Mutations in a nanobody against a Microbacterium cupin

The target was a cupin from Microbacterium, with this sequence: MREYITTPGRGPRLHRHPYAETFVIHHGRALFTVGEEQVVGVGGQILVVPSLVTHRFEVLDGGTYEATHVHASDRFITEWLE

The starting nanobody, numbered sequentially along its chain, was: QVQLVESGGGLVQPGGSLRLSCVASGFTFSNYEVNWFRQAPGKEREFVAGVVSLGDITYYADSVKGRFTVSRDDAKNTVYLQMNSLKPEDTGVYYCKRRELGSSDGLWGQGTQVTVSS

This is the structural model for those sequences.
């Protein structure tokens, strides 16, 4: 589990994991790119990115993004694509 | 050169409506998010409404949800803000901002004044 708190304009480069990642969003808004699709995640939502699906997000305007990022693994494994 | 120009502000009574326009030039509009902020006298600029580059996804500050609608027309390089049920607390200078990749700052327009007063 990782608590993630950041501001508009920030977010990780495109990447993937050999396991699922769950985003439990507490506050704010972020634009998620998941495979070929984009979706806005907002406070009160839970998004799940399946194993090996390429993704990133970028925090949108309107305030601080705060979420818990849950990796379905006992260790962090990340393949960066950018 | 790169510009954002807001228009459509004015004086309106409480409960009234205004439609703001933000015309962009000098850059590839469809590649950027252009959003609305406002600044009341003596306060910091605050976010109002945004529309992602897809044009179908909009998001709002809690204080304007249900009253304001943001939209974009990529063919006209324009972002609109439809403001309904206006309240005195909506008074301020309204700016559009081009959101920069990887930064919390951006390119700002000059602003248009909105005054809600009886």
């Amino acid at each position: 589990m990782r608590e993630y708190i950041t501001t508009p304009g920030r977010g990780p480069r495109l990447h993937r994991h050999p396991y699922a990642e769950t985003f439990v969003i507490h506050h704010g808004r972020a634009l998620f790119t998941v495979g070929e699709e984009q979706v806005v995640g907002v406070g009160g939502q839970i998004l799940v990115v399946p194993s090996l699906v390429t993704h990133r997000f970028e925090v949108l305007d309107g305030g601080t993004y705060e979420a818990t990022h849950v990796h379905a693994s006992d260790r962090f494994i990340t393949e960066w694509l950018e | 050169q790169v510009q954002l120009v807001e228009s459509g502000g004015g004086l309106v009574q409480p409960g009234g409506s205004l439609r703001l326009s933000c015309v962009a030039s000098g850059f590839t509009f469809s590649n950027y998010e252009v959003n609305w902020f406002r600044q009341a006298p003596g306060k910091e600029r605050e976010f109002v409404a945004g529309v992602v580059s897809l044009g179908d996804i909009t998001y709002y500050a809690d204080s304007v949800k249900g009253r304001f609608t943001v939209s974009r027309d990529d063919a006209k390089n324009t972002v609109y803000l439809q403001m309904n049920s206006l309240k005195p607390e909506d008074t301020g200078v309204y700016y559009c901002k081009r959101r920069e990749l990887g930064s919390s700052d951006g390119l700002w327009g000059q602003g248009t004044q909105v005054t809600v007063s009886s």

All structures and effects on binding described here were computed, and none was measured.

The first variant combined I57L in the binder's CDR2 with S103E and S104P in CDR3. Ile57 had rested against target Val40, while Ser103 grazed target Pro8 and Gly9, and Ser104 grazed Pro8. The modelled interface deteriorated, and the starting design remained the parent. No reliable binding pose emerged, and the loss could not be assigned to any one mutation.

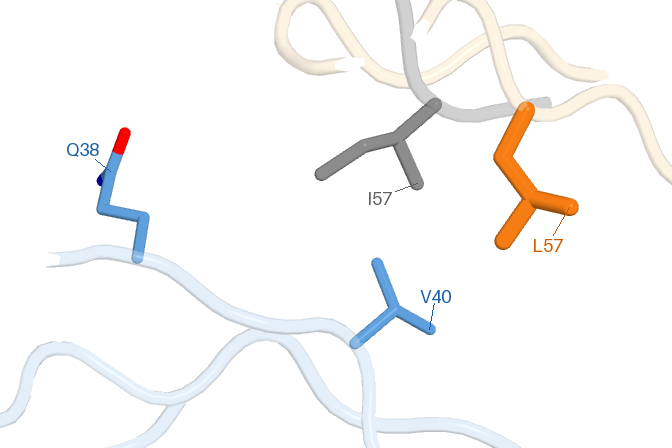
I57L is shown near target Gln38 and Val40, with the old side chain gray, the new one orange and target residues blue. Each close-up shows one of several predicted models, with close polar atoms joined by dashes; some don't hold up in repeat predictions, and the text doesn't count them.

G55K replaced a CDR2 glycine that had no consistent contact with the target. It was predicted to be tolerated, without benefit, and was not kept. Lys55 found no steady partner either. Binder Ile57 lost its contact with target Val40, and binder Tyr60 its backbone hydrogen bond to target Arg29, apparently at little cost.

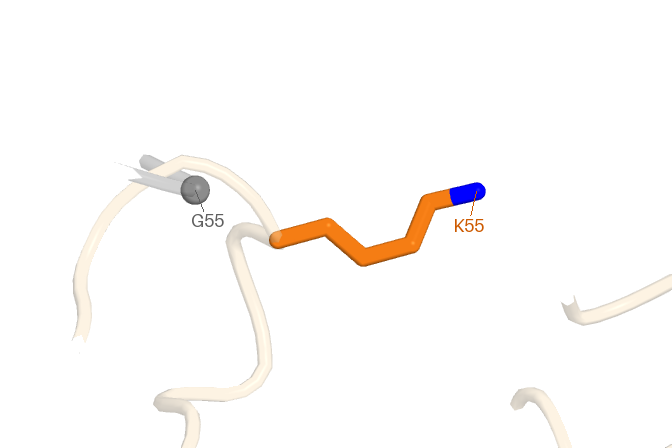
G55K is shown, with no target residue close enough to draw.

In CDR1, E33I replaced a glutamate whose negative charge lay close to that of target Asp61. The modelled interface improved, and this variant became the parent. Ile33 only brushed target Glu58 and Leu60, so relief of charge repulsion was a likelier cause than its own packing. Other contacts shifted too: binder Asn35, Leu54 and Tyr59 gained packing against target Asp61, Gln38 and Val40, respectively. Binder Phe47 and Arg99 stopped packing against Asp61, and binder Tyr60 lost its hydrogen bond.

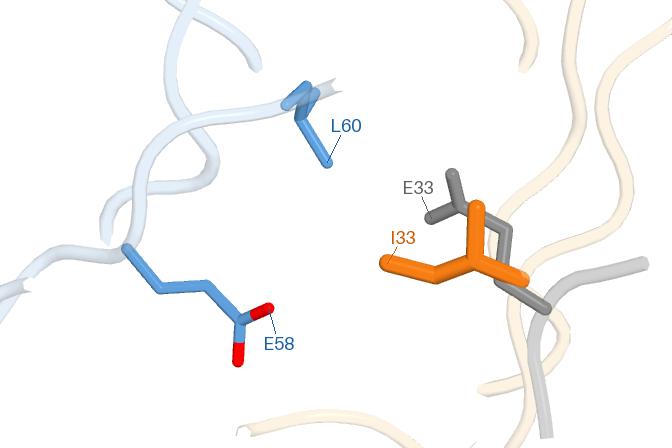
E33I is shown beside target Glu58 and Leu60.

S103T added a methyl group to a CDR3 serine in slight contact with target Pro8 and Gly9. The modelled interface was essentially unchanged in quality, and the parent was retained. Thr103 skimmed the same residues, suggesting a peripheral position. Contacts gained elsewhere, including binder Leu101 against target Glu58, brought no net advantage.

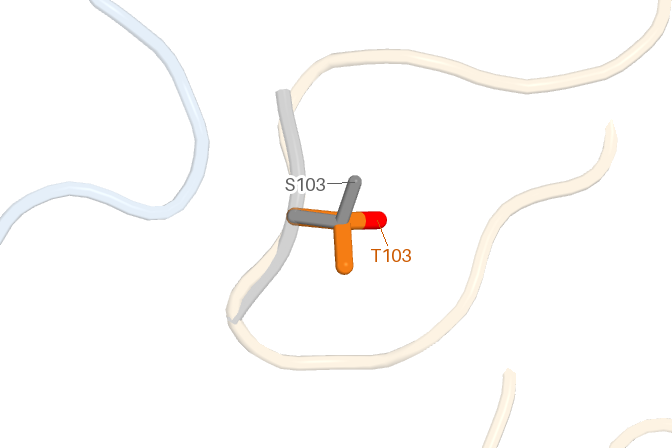
S103T is shown, with no target residue near enough to appear.

R99K altered a CDR3 arginine that lay against target Pro8 and formed salt bridges with target Glu58 and Asp61. The mutation was predicted to be severely damaging and was dropped. The variant could not be placed on the target with confidence. Positive charge alone seemed insufficient, perhaps because lysine lacks the reach and broad hydrogen-bonding edge of arginine's guanidinium group.

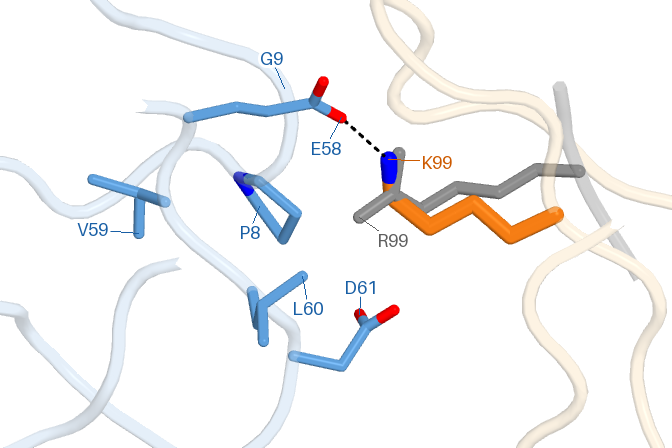
R99K is shown among target Pro8, Gly9 and Glu58 through Asp61.

R99Q exchanged the same arginine, with its salt bridges to target Glu58 and Asp61, for a neutral amide. The modelled interface deteriorated sharply, leaving no dependable pose, and Arg99 stayed. Glutamine can donate hydrogen bonds but cannot offset an acid's charge. Together with the lysine result, this suggested that the site needed both the charge and the shape of arginine.

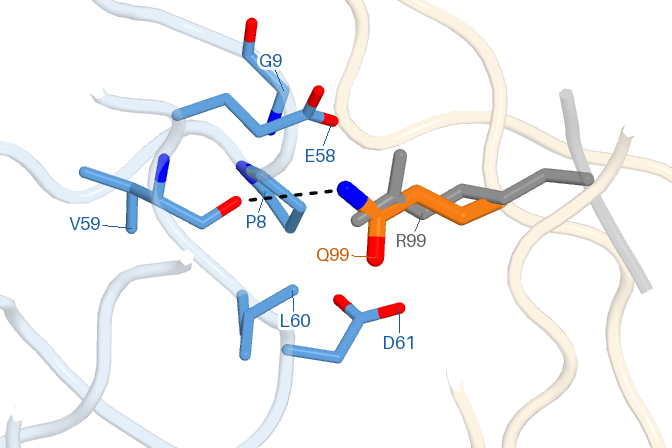
R99Q is shown among target Pro8, Gly9 and Glu58 through Asp61.

The next variant carried I33P, K97D and S104F. In the parent, Ile33 lightly touched target Glu58 and Leu60, Lys97 in CDR3 formed a salt bridge with target Asp61, and Ser104 grazed target Thr7 and Pro8. The combination was predicted to be highly damaging and was discarded. No trustworthy pose was obtained. Asp97 might have repelled Asp61, and proline might have strained the CDR1 backbone, but neither effect was isolated.

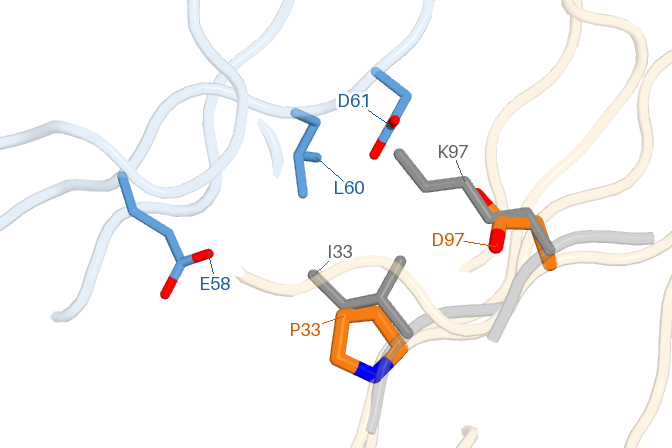
I33P and K97D are laid onto the parent's pose near target Glu58, Leu60 and Asp61.

K97R put a different basic side chain in place of the lysine paired with target Asp61. The modelled interface deteriorated, so lysine was kept. Arg97 still formed the salt bridge, and binder Phe47 and Tyr60 regained contacts with target Asp61 and Arg29, respectively. The contacts did not explain the loss, although the bulkier group may have fitted less comfortably.

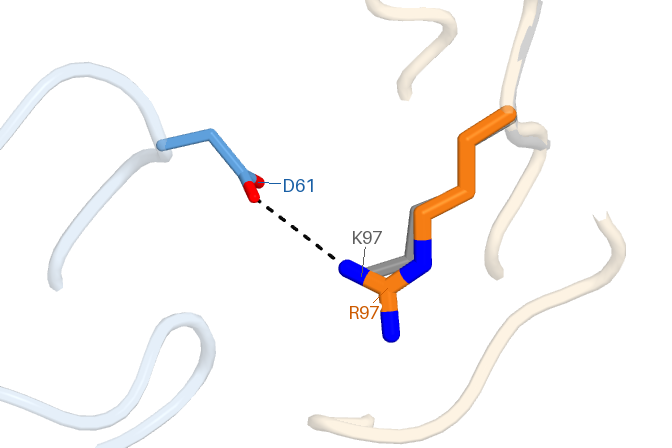
K97R is shown next to target Asp61.

I33T introduced a smaller, polar side chain where isoleucine had just reached target Glu58 and Leu60. A large deterioration of the modelled interface followed, with no reliable pose, and the parent stood. Since threonine is also uncharged, removing charge could not be the whole explanation for isoleucine's earlier advantage. Its nonpolar bulk may have supported neighbouring binder side chains.

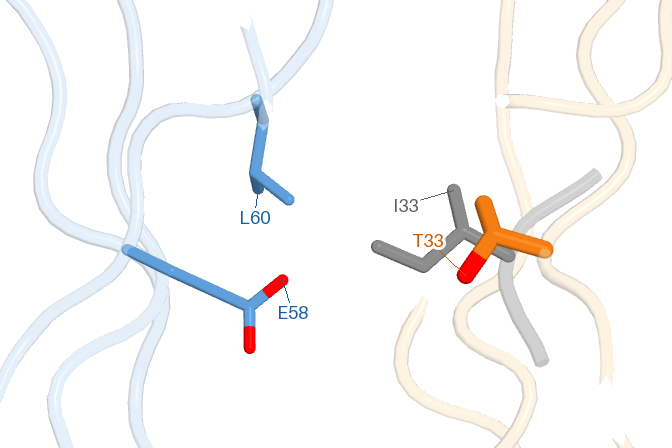
I33T is shown beside target Glu58 and Leu60.

I33N, G102D and S104G were then made together. Ile33 and Ser104 had only glancing contacts, with target Glu58 and Leu60 and with target Thr7 and Pro8, respectively, while Gly102 in CDR3 made a backbone hydrogen bond to Glu58. This variant was predicted to be very damaging and was not carried forward. Its placement was uncertain. An aspartate near Glu58, another small polar residue at position 33 or a looser CDR3 could each have contributed.

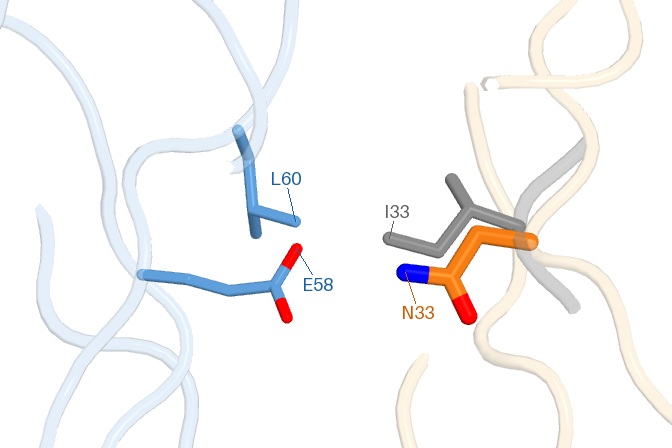
I33N is laid onto the parent's pose beside target Glu58 and Leu60.

I57L was next tried alone, at a point when Ile57 packed against target Gln38 and Val40. It was predicted to be advantageous and gave the new parent. Leu57 kept both contacts and also reached target Val39. Leucine branches farther from the backbone than isoleucine, which probably let it cover more of this strand. The loss in the first variant therefore likely came from the accompanying mutations or the different background.

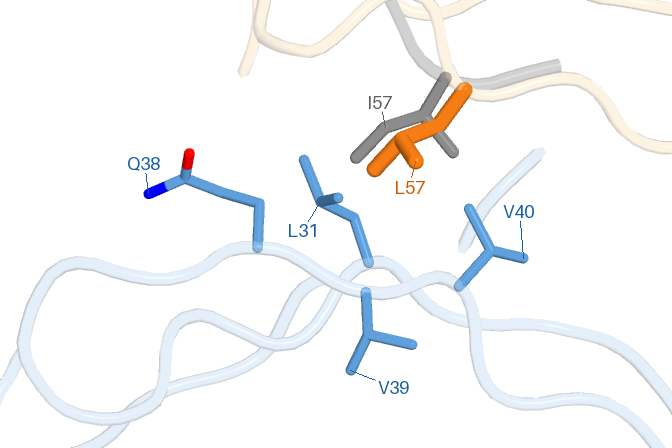
I57L is shown with target Leu31, Gln38, Val39 and Val40.

Another variant brought together F29S, I33E and S104P. Binder Phe29 in CDR1 had no consistent target contact, Ile33 brushed target Glu58, Leu60 and Asp61, and Ser104 rested on target Pro8. The modelled interface improved, and all three mutations passed into the parent. Ser29 made no steady contact, and Pro104 skimmed target Thr7 and Pro8. The restored Glu33 now packed against Leu60 and Asp61 and hydrogen-bonded to the Asp61 backbone.

Binder Asn35 traded its earlier Asp61 contacts for a hydrogen bond to that backbone too. Binder Phe37 and Val52 gained contacts with target Gly62 and Leu31, respectively, while binder Arg99 lost its salt bridge to Asp61. A subtly different seating may have made glutamate acceptable where it had earlier seemed repelled, but no single mutation could be credited.

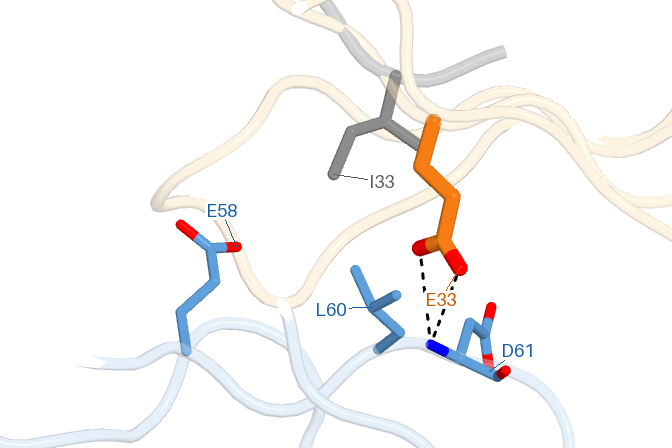
I33E is shown with target Glu58, Leu60 and Asp61.

P104I replaced the new CDR3 proline, which only lightly touched target Thr7 and Pro8. The change was predicted to be damaging, and proline was retained. Ile104 packed against Thr7 but no longer touched Pro8. Proline's value may have lain more in restraining the binder's loop than in direct contact.

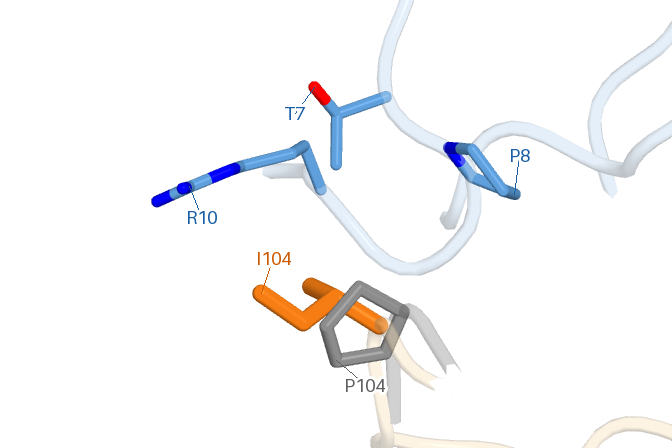
P104I is shown near target Thr7, Pro8 and Arg10.

L57V shortened the CDR2 side chain that spanned target Gln38, Val39 and Val40. The modelled interface deteriorated, and leucine stayed. Val57 reached only Val40. Across valine, isoleucine and leucine, the single mutations suggested that wider coverage of this strand was favored.

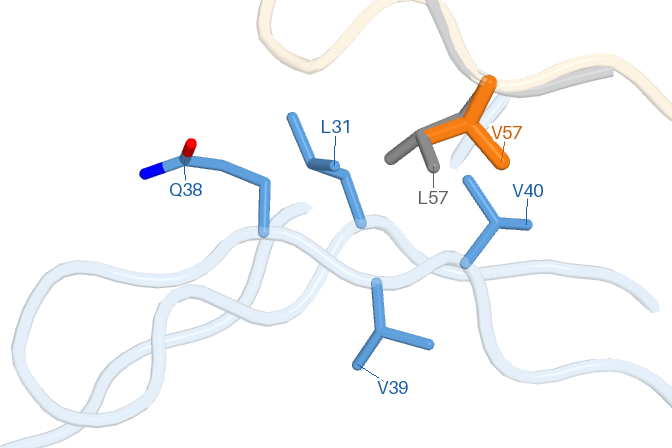
L57V is shown with target Leu31, Gln38, Val39 and Val40.

E33K, Y59K and G102S changed all three CDRs. Glu33 had engaged target Leu60 and Asp61, Tyr59 had lain against target Arg29, Val40 and Leu60, and the Gly102 backbone had bonded to target Glu58. The set was predicted to be strongly damaging and was rejected. No credible pose was found. Replacing an aromatic ring with a positive charge beside Arg29 was one plausible cause, though it could not be separated from the other mutations.

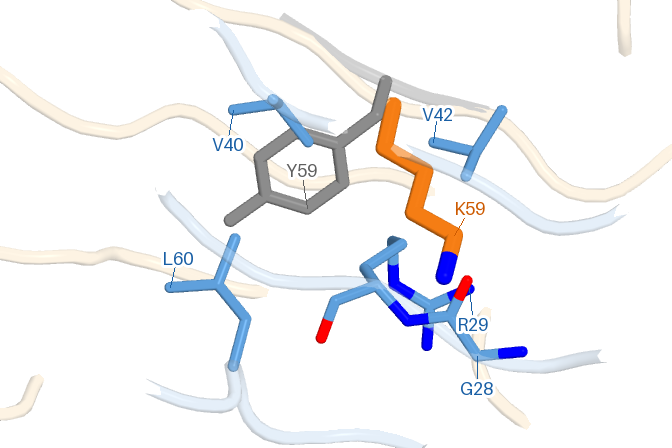
Y59K is laid onto the parent's pose near target Arg29, Val40, Val42 and Leu60.

L54H, Y59L and R99F were also combined. Leu54 in CDR2 had contacted target Gln38, Tyr59 had covered target Arg29, Val40 and Leu60, and Arg99 had touched target Pro8 while pairing with target Glu58. The modelled interface deteriorated greatly, no dependable pose remained, and the parent was kept. The result was consistent with the earlier losses of Arg99, but the two CDR2 mutations may have added to it.

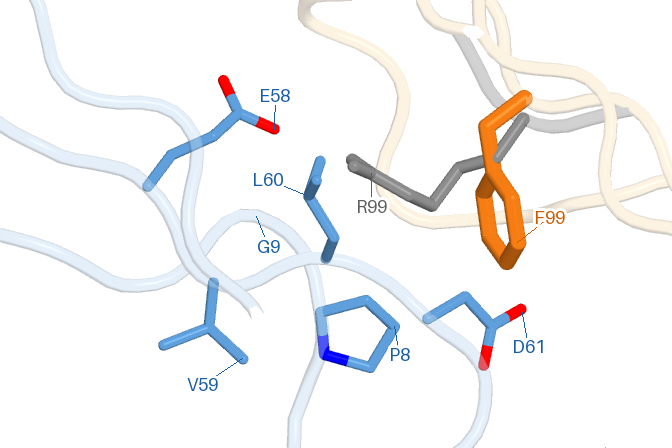
R99F is laid onto the parent's pose among target Pro8, Gly9 and Glu58 through Asp61.

The best design differed from the start by F29S, I57L and S104P, with position 33 back at glutamate. Its modelled interface was greatly improved over the start, although predicted with only moderate confidence. Its sequence was: QVQLVESGGGLVQPGGSLRLSCVASGFTSSNYEVNWFRQAPGKEREFVAGVVSLGDLTYYADSVKGRFTVSRDDAKNTVYLQMNSLKPEDTGVYYCKRRELGSPDGLWGQGTQVTVSS

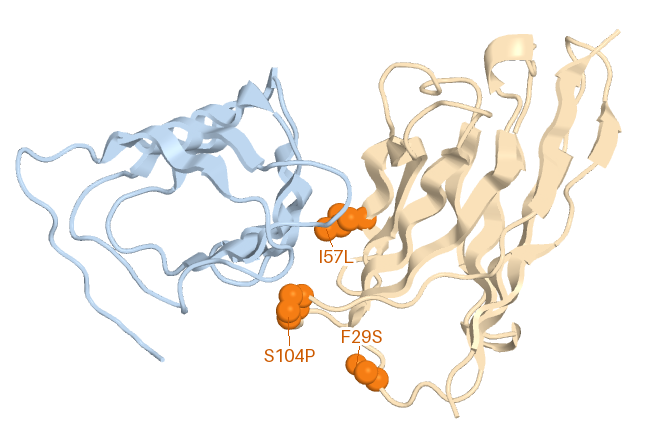
The final complex is shown with the target pale blue, the binder pale orange and side chains that differ from the start as orange spheres.

Overall, the predictions favored a binder that met the target's acidic stretch with particular basic residues: Arg99 for target Glu58 and Lys97 for target Asp61. Binder Leu101 and the Gly102 backbone also engaged Glu58, binder Glu33 and Asn35 bonded to the Asp61 backbone, and framework Phe37 and Phe47 covered target Gly62. CDR2 supplied nonpolar and aromatic packing through Val52, Leu54, Leu57 and Tyr59, with leucine the best residue tried at 57 for spanning target Gln38 to Val40. Proline was preferred to isoleucine at binder position 104, while position 33 appeared to suit isoleucine or glutamate depending on the surrounding sequence. The predictions argued against swapping lysine and arginine at 97 or 99, removing the charge at 99, shortening residue 57 or placing threonine at 33, and they showed no gain from the single mutations tried at 55 and 103.